# Designing a minibinder for an actinomycete hydrolase

A site that mixes exposed backbone, nonpolar side chains and scattered charges poses a chemical problem: a binder must cover the greasy surface while replacing the hydrogen bonds that polar groups would otherwise make with water. Here that site belongs to an alpha/beta fold hydrolase from Actinomycetes, possibly one domain of a larger protein, and the binder has 91 residues. All structures and binding outcomes below come from computation, not experiment.

Target sequence: MDASVEAFLTLGAGPHRHLKDVDPDVVDRLRRMATTTMSKHTAGEPDHVVPVRDTWERVGRIGVPVLAINGAADSPDHLAMAERLAGAVPRGRSMLIDGTAHYPNMERPDLFTKALEHFLHTL

Starting binder: DKDKDKDQVAVLTYDGKADRPVFSAYEITKEQAEKGDEPEPIPADVVLDDLPPSAALVVGPMSPPDDDPDGGIPPAAMDVLDQVADVLRRR

The two are predicted to dock like this:
Amino acid sequence: MDASVEAFLTLGAGPHRHLKDVDPDVVDRLRRMATTTMSKHTAGEPDHVVPVRDTWERVGRIGVPVLAINGAADSPDHLAMAERLAGAVPRGRSMLIDGTAHYPNMERPDLFTKALEHFLHTL
Amino acid sequence: DKDKDKDQVAVLTYDGKADRPVFSAYEITKEQAEKGDEPEPIPADVVLDDLPPSAALVVGPMSPPDDDPDGGIPPAAMDVLDQVADVLRRR
């Protein structure tokens, strides 16, 4: 097993769960996604992510409603970043989905979709 | 105005390992969702400075990974965007 793939799966479980506590279908999905991405990755390929300077100051200028959604079992560092980000945005909100970690949209698609529908309805 | 907030959603992801957020951002409209068009990556500068009238969903870091070697949308981000598209189509 590729150690990089196992690191991805560990993120999926979060620091408060074991991988066996995650729905096996979700684990299989994460494994396939990680394996496919790793097999395509080569040195020197373009990175479409462009670092933006002065990010924290610029986040404060986002004028649209923002919802941050995280799994309640995600790492404390990821939850803290999400909370800070939502707090820095003038119309920012955050929420947690219980029983999920790094991929709440995969573990509880029903709750993720419901939260999204509510967010868009209240704009 | 025909461009209502709830007809357009930006999805933002970020690198949770950086000492500051490094955004990847993607946009999908209700029209694109209904036609089956793929969402578009947007420059983070546009998202941070020039994002009206839309709503934004921030999901946590797309680890692993938020990169696609073909320059497309990472699978984990596409998964979220598919769910957003489904919601937009139902509105």

Each trial mutates the binder and compares it with the baseline, the best design so far.

## The central strand and the loop that follows

Trial 1 introduces F23L+D66W, and predicted binding is improved. In the binder's long loop, D66 only grazes target H48, whereas tryptophan lies against target F8, T37, M38 and H41, plausibly burying more nonpolar surface. On the second strand, L23 trades phenylalanine's contacts with target T55, V59 and L85 for target V52. Backbone pairing also shifts, with binder L57 now bonding to target P65. Neither mutation can be credited alone, and both enter the baseline.

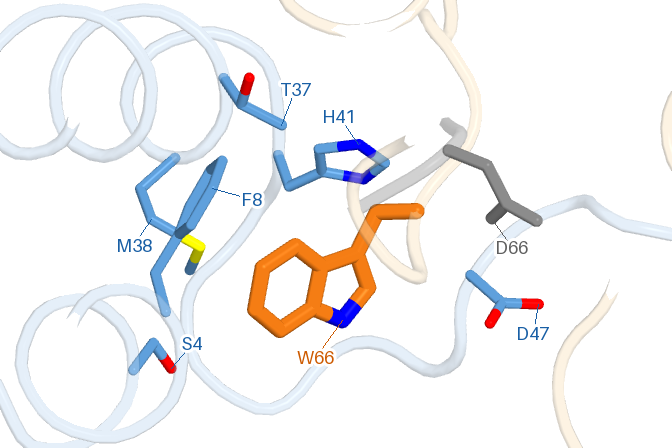
D66W near target F8, T37, M38 and H41, with the old binder laid onto the new pose, the old side chain gray, the new one orange and target residues blue. These views use one predicted model apiece and draw its polar contacts as dashes; the text counts only contacts that most of the models share.

Trial 2 makes M62F, leaving predicted binding essentially unchanged. The loop methionine touches target Y103, P104, N105 and F112, while phenylalanine retains only P104 and F112. The rigid ring appears to offer no advantage, and the baseline stays.

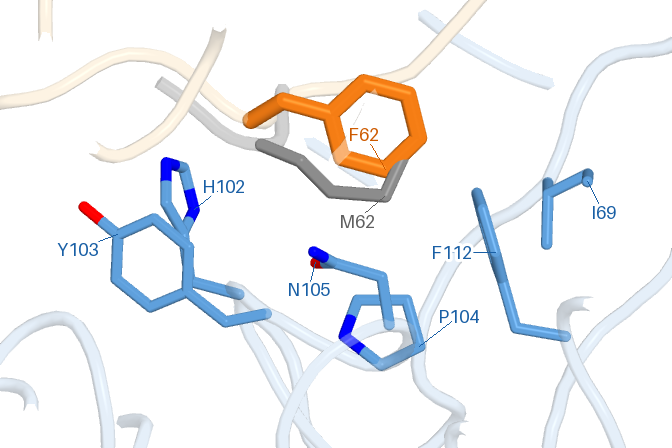
M62F beside target Y103, P104, N105 and F112.

With L57K+V58I+V59L in trial 3, predicted affinity falls. All three sit on the binder's central, third strand, whose backbone still pairs with target P65, L67 and I69. L59 reaches more of the target, but I58 loses valine's contact with target F119, and K57 brings a charge beside target V64 and V66. Either could be costly, and the set is dropped.

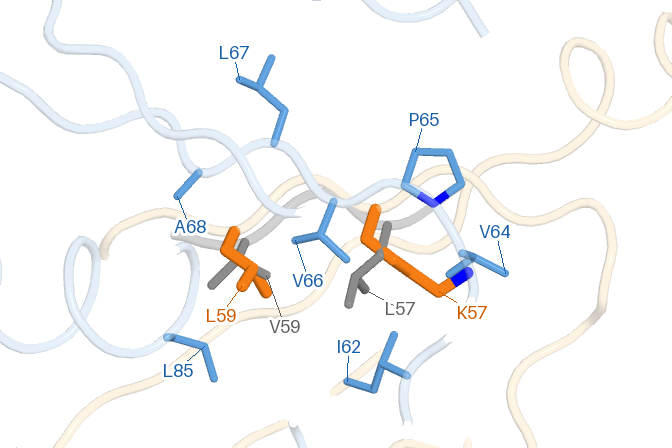
L57K and V59L along target V64, V66, A68 and L85.

Trial 4, G60V, is expected to give a stronger binder. Glycine on the central strand merely brushes target I69, while valine packs against target F112. A branched side chain suits a strand and probably fills empty space beside that ring. V60 is carried forward.

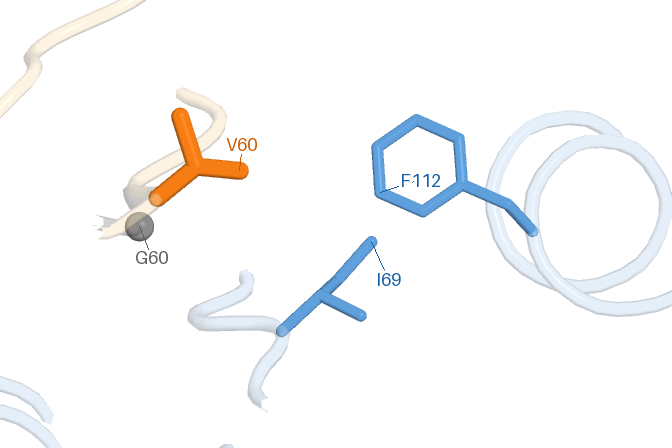
G60V with target I69 and F112.

## Loops and the charged rim

Trial 5 combines P65A+D67F+D79E and ranks better. In the long loop, A65 touches target F8, where proline had no steady partner. D67 sat near target D47, a like charge; F67 instead packs on target H48 and hydrogen-bonds through its backbone to target H41. In the C-terminal helix, E79 preserves the salt bridge to target R29 while exchanging target M106 for M33. Relief of charge repulsion may help, though no mutation is isolated. All three join the baseline.

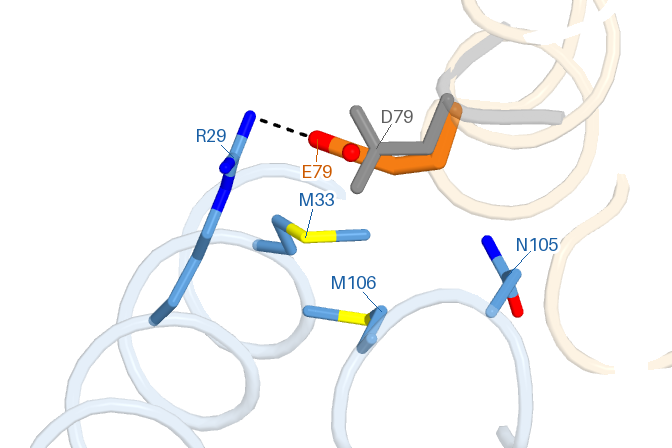
D79E among target R29, M33 and M106.

After D70T in trial 6, predicted binding is about the same. Both loop residues only skim target K40, so this charge seems to contribute little. The baseline keeps D70.

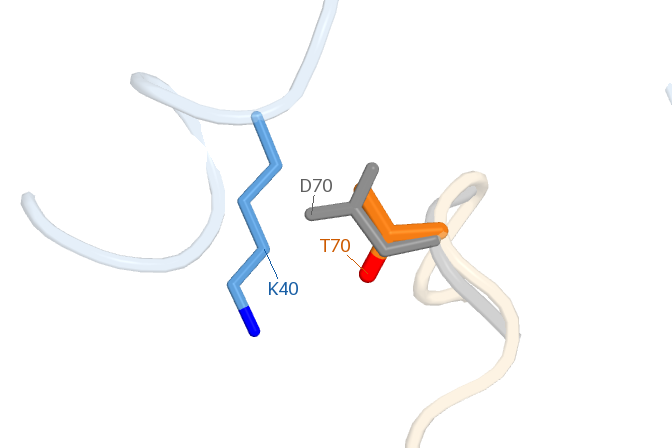
D70T next to target K40.

Trial 7 pairs Y14S+M62H, and predicted binding is reduced. From the binder's first strand, Y14 hydrogen-bonds to target N70 and the backbone of H78, and packs against target H78, M81 and A82. Serine retains only M81. Position 62 is marginal to target H102 either way, making the lost tyrosine the likelier cause. Neither mutation is kept.

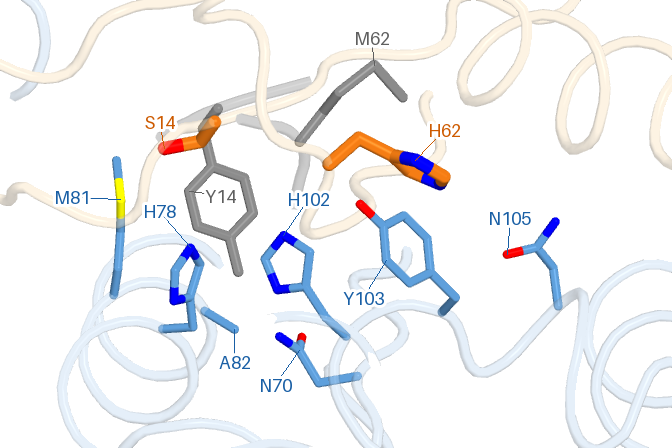
Y14S and M62H with target N70, H78, M81, A82 and H102.

A18F+F67T, trial 8, ranks worse and is discarded. Both loop positions keep their backbone hydrogen bonds. F18 adds packing on target A80, M81 and R84, but T67 gives up target H48. Losing an established aromatic contact may outweigh gaining a new one.

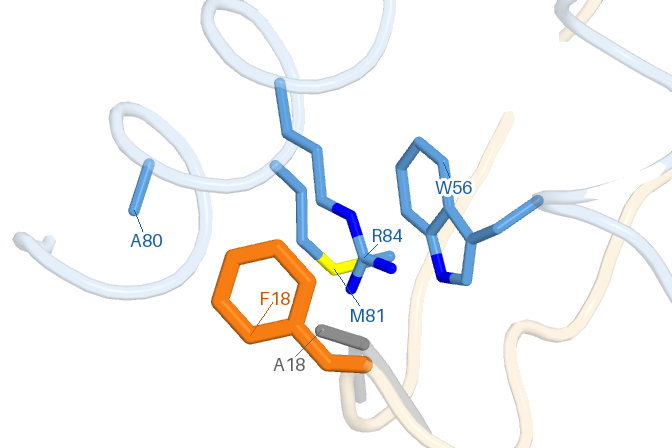
A18F near target W56, A80, M81 and R84.

In trial 9, L57R+E79L, predicted affinity falls sharply. R57 maintains strand pairing but, like lysine earlier, places a charge against nonpolar target V64 and V66. L79 packs on target R29 and M106, giving up the salt bridge. This trial alone cannot separate the two possible costs, and the baseline holds.

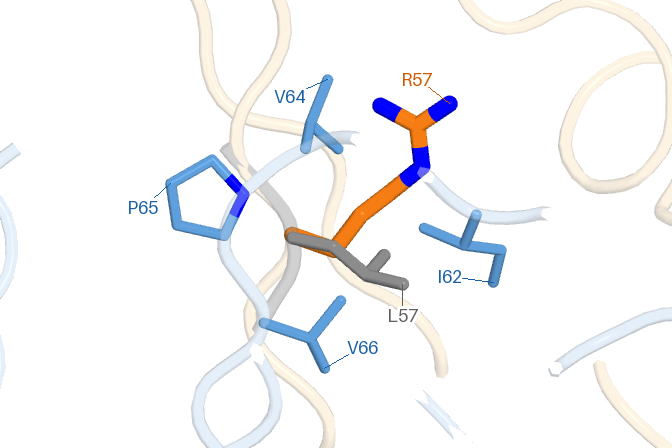
L57R beside target I62, V64, P65 and V66.

Trial 10 brings R20V+P53V+P69N, which is expected to be a weaker binder. Loop positions 20 and 53 have little target contact before or after. P69 rests on target K40 and H41, whereas asparagine only grazes target D47, H48 and V49. Lost packing, or greater flexibility without the prolines, could explain the result. None is retained.

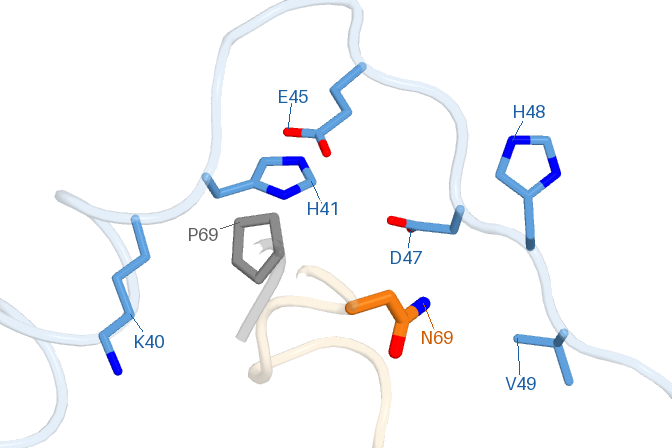
P69N near target K40, H41, D47, H48 and V49.

## Flanking helices and the approach to the strand

Trial 11 makes L12P+A56G+W66F and ranks far worse. No reliable pose emerges, so new contacts cannot be read. In the baseline, binder A56 touches target F119, and W66 spans target F8, M33, A34, T37 and Y103, also hydrogen-bonding to Y103. L12 has no steady target partner, but proline there and glycine at 56 could destabilize the binder's strands. The baseline is unaltered.

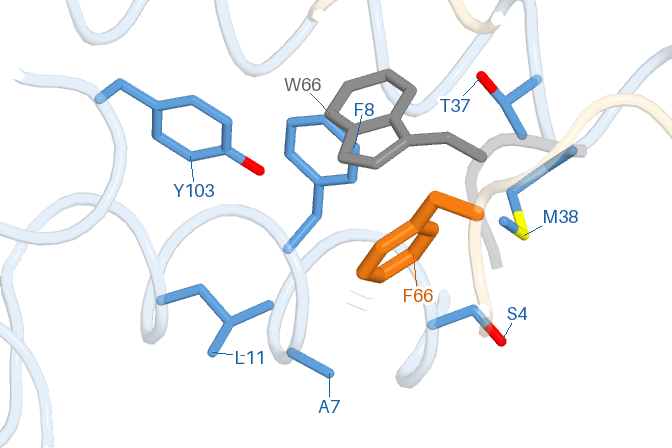
W66F with target F8, T37, M38 and Y103.

For A55V+R91F in trial 12, predicted binding is reduced. Loop position 55 stays at the fringe of target V64 and P65. At the binder's C terminus, phenylalanine preserves packing on target L120 and H121 but loses arginine's hydrogen bonds to H121 and the L120 backbone. This edge seems to favor a polar side chain, and the pair is dropped.

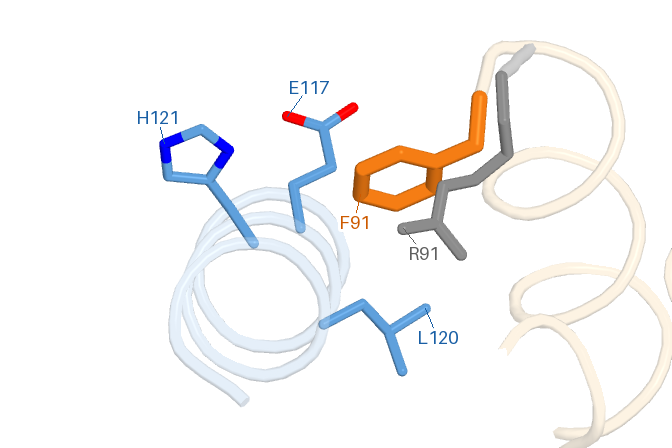
R91F against target L120 and H121.

Predicted affinity falls with trial 13, D45Q+W66L+V87K. In the binder's third helix, Q45 loses the salt bridge to target R58. L66 loses target M33, A34 and the hydrogen bond to Y103. In the C-terminal helix, K87 gains a salt bridge to target E117 but abandons target L116. The new ion pair apparently cannot repay these losses, and nothing carries forward.

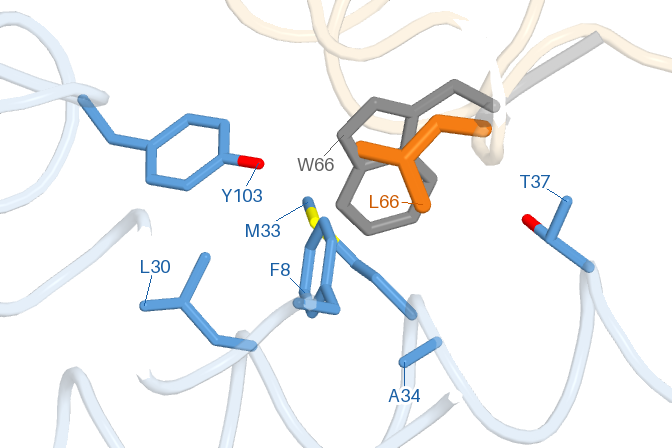
W66L among target F8, M33, A34, T37 and Y103.

Trial 14, L48A+A65V, ranks worse and is set aside. A48 in the third helix still touches target R58 and adds R61, while V65 touches target F8 just as alanine does. These contacts explain little, though the loss of binder D49's salt bridge to target R58 hints that the helix has shifted.

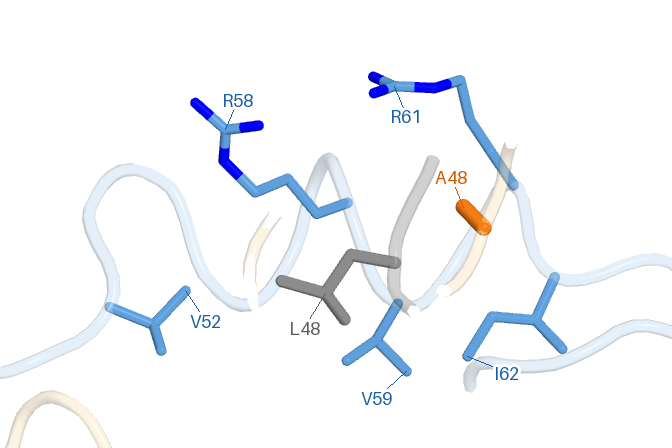
L48A near target R58 and R61.

Trial 15 tests G16T+P52M+P61Y, giving a design expected to bind more weakly. In the loops, T16 loses glycine's faint contact with target M81, and M52 settles on target V64. At the central strand's end, Y61 adds target M81 to proline's partners, H78 and H102. Meanwhile binder Y14 loses its hydrogen bonds and its packing on target H78, suggesting that the new ring crowds it out. The baseline stands.

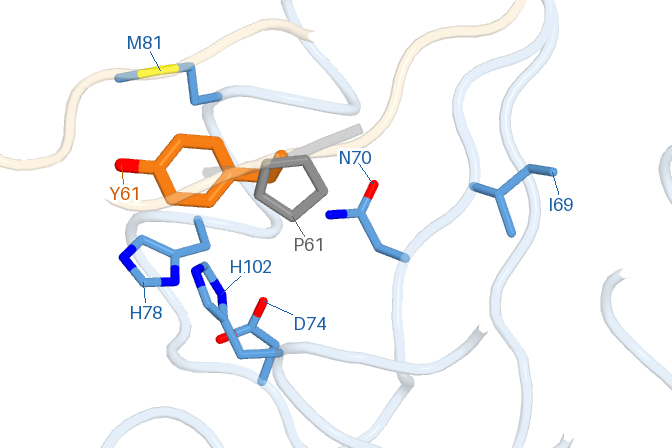
P61Y with target N70, H78, M81 and H102.

## The C-terminal helix and the aromatic contacts

P75G, trial 16, leaves predicted binding roughly unchanged. Proline in the C-terminal helix packs on target M33, which glycine hardly reaches. That contact appears dispensable, but P75 stays in the baseline.

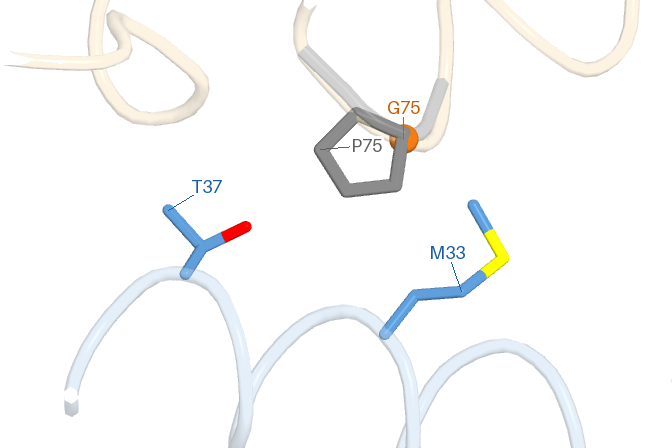
P75G beside target M33 and T37.

Trial 17 makes E79L alone, and it ranks about the same, so E79 remains. Leucine replaces the salt bridge to target R29 and the contact with target M33 with packing on R29 and M106. Exposed salt bridges often gain little over hydration. This result points to L57R as the main liability in trial 9.

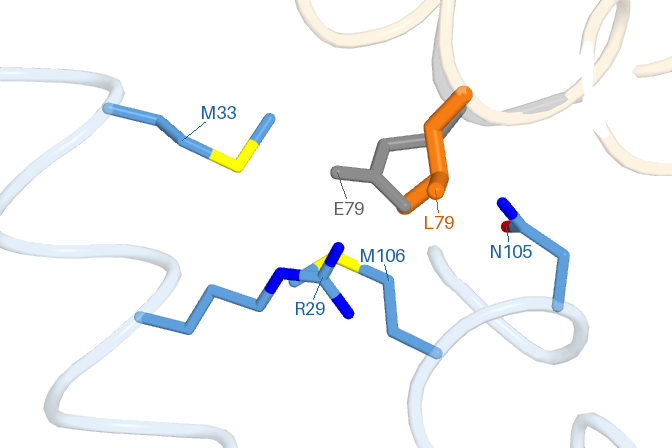
E79L among target R29, M33 and M106.

In trial 18, Y14S+L57Y+V80S, predicted binding is reduced. S14 again forfeits tyrosine's hydrogen bonds and packing. Y57 keeps strand pairing and extends to target I62 and V64. In the C-terminal helix, S80 hydrogen-bonds to target N105 but leaves target F112. The losses at 14 and 80 offer a plausible explanation, so tyrosine at 57 cannot be judged separately. The set is dropped.

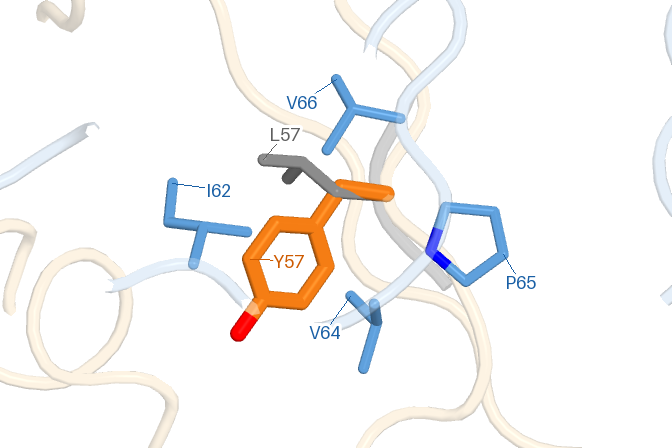
L57Y along target I62, V64, P65 and V66.

With Y14F+W66D in trial 19, predicted affinity falls. F14 still packs on target M81 and A82, but without the hydroxyl it loses target N70 and H78. D66 keeps its packing and hydrogen bond with target Y103 while leaving target F8, M33, A34 and T37. Both losses may matter, and neither mutation is adopted.

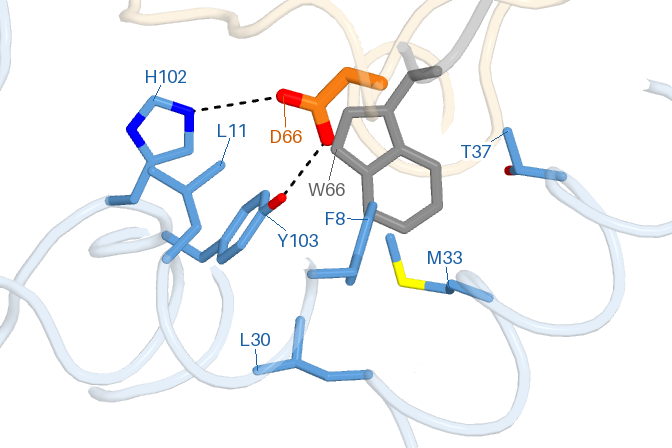
W66D with target F8, M33, T37 and Y103.

## The whole interface

The best design is the baseline from trial 5, carrying F23L+G60V+P65A+D66W+D67F+D79E. It ranks far better than the start, and its modelled interface is confident.

Final binder: DKDKDKDQVAVLTYDGKADRPVLSAYEITKEQAEKGDEPEPIPADVVLDDLPPSAALVVVPMSPAWFDPDGGIPPAAMEVLDQVADVLRRR

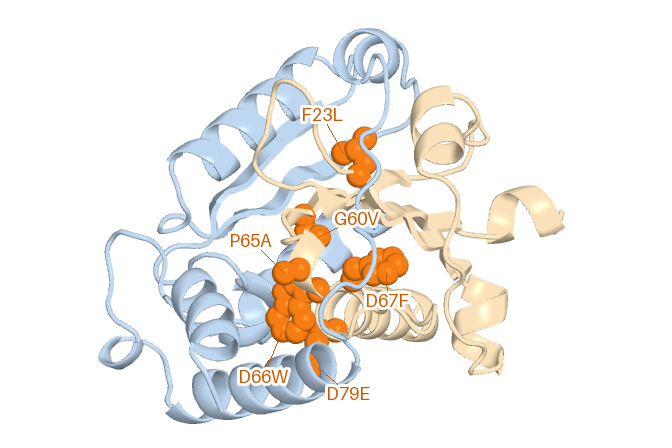
The final complex, with the target pale blue, the binder pale orange and side chains that differ from the start as orange spheres.

The predictions favor a central strand paired with target P65, L67 and I69 and carrying modest nonpolar side chains: leucine at binder position 57 and valines at 58 to 60. V60 against target F112 is the only improvement isolated to one mutation.

Evidence from combined mutations favors three aromatic binder residues: W66 across the target's F8, M33 and T37 patch, F67 on target H48, and Y14, with its hydroxyl, at target N70 and H78. The C-terminal helix supplies valines against target F112 and L116. Polar partners appear useful at the rim, with binder D45 and D49 facing target R58 and binder R91 meeting target H121. Binder positions 62, 70, 75 and 79 tolerate the single substitutions tried.

The same predictions argue against positive charge at binder position 57, smaller residues at 14 or 66, a bulky ring at 61, and proline or glycine introduced into strands. Additional contacts tend not to pay when established ones are lost along the way.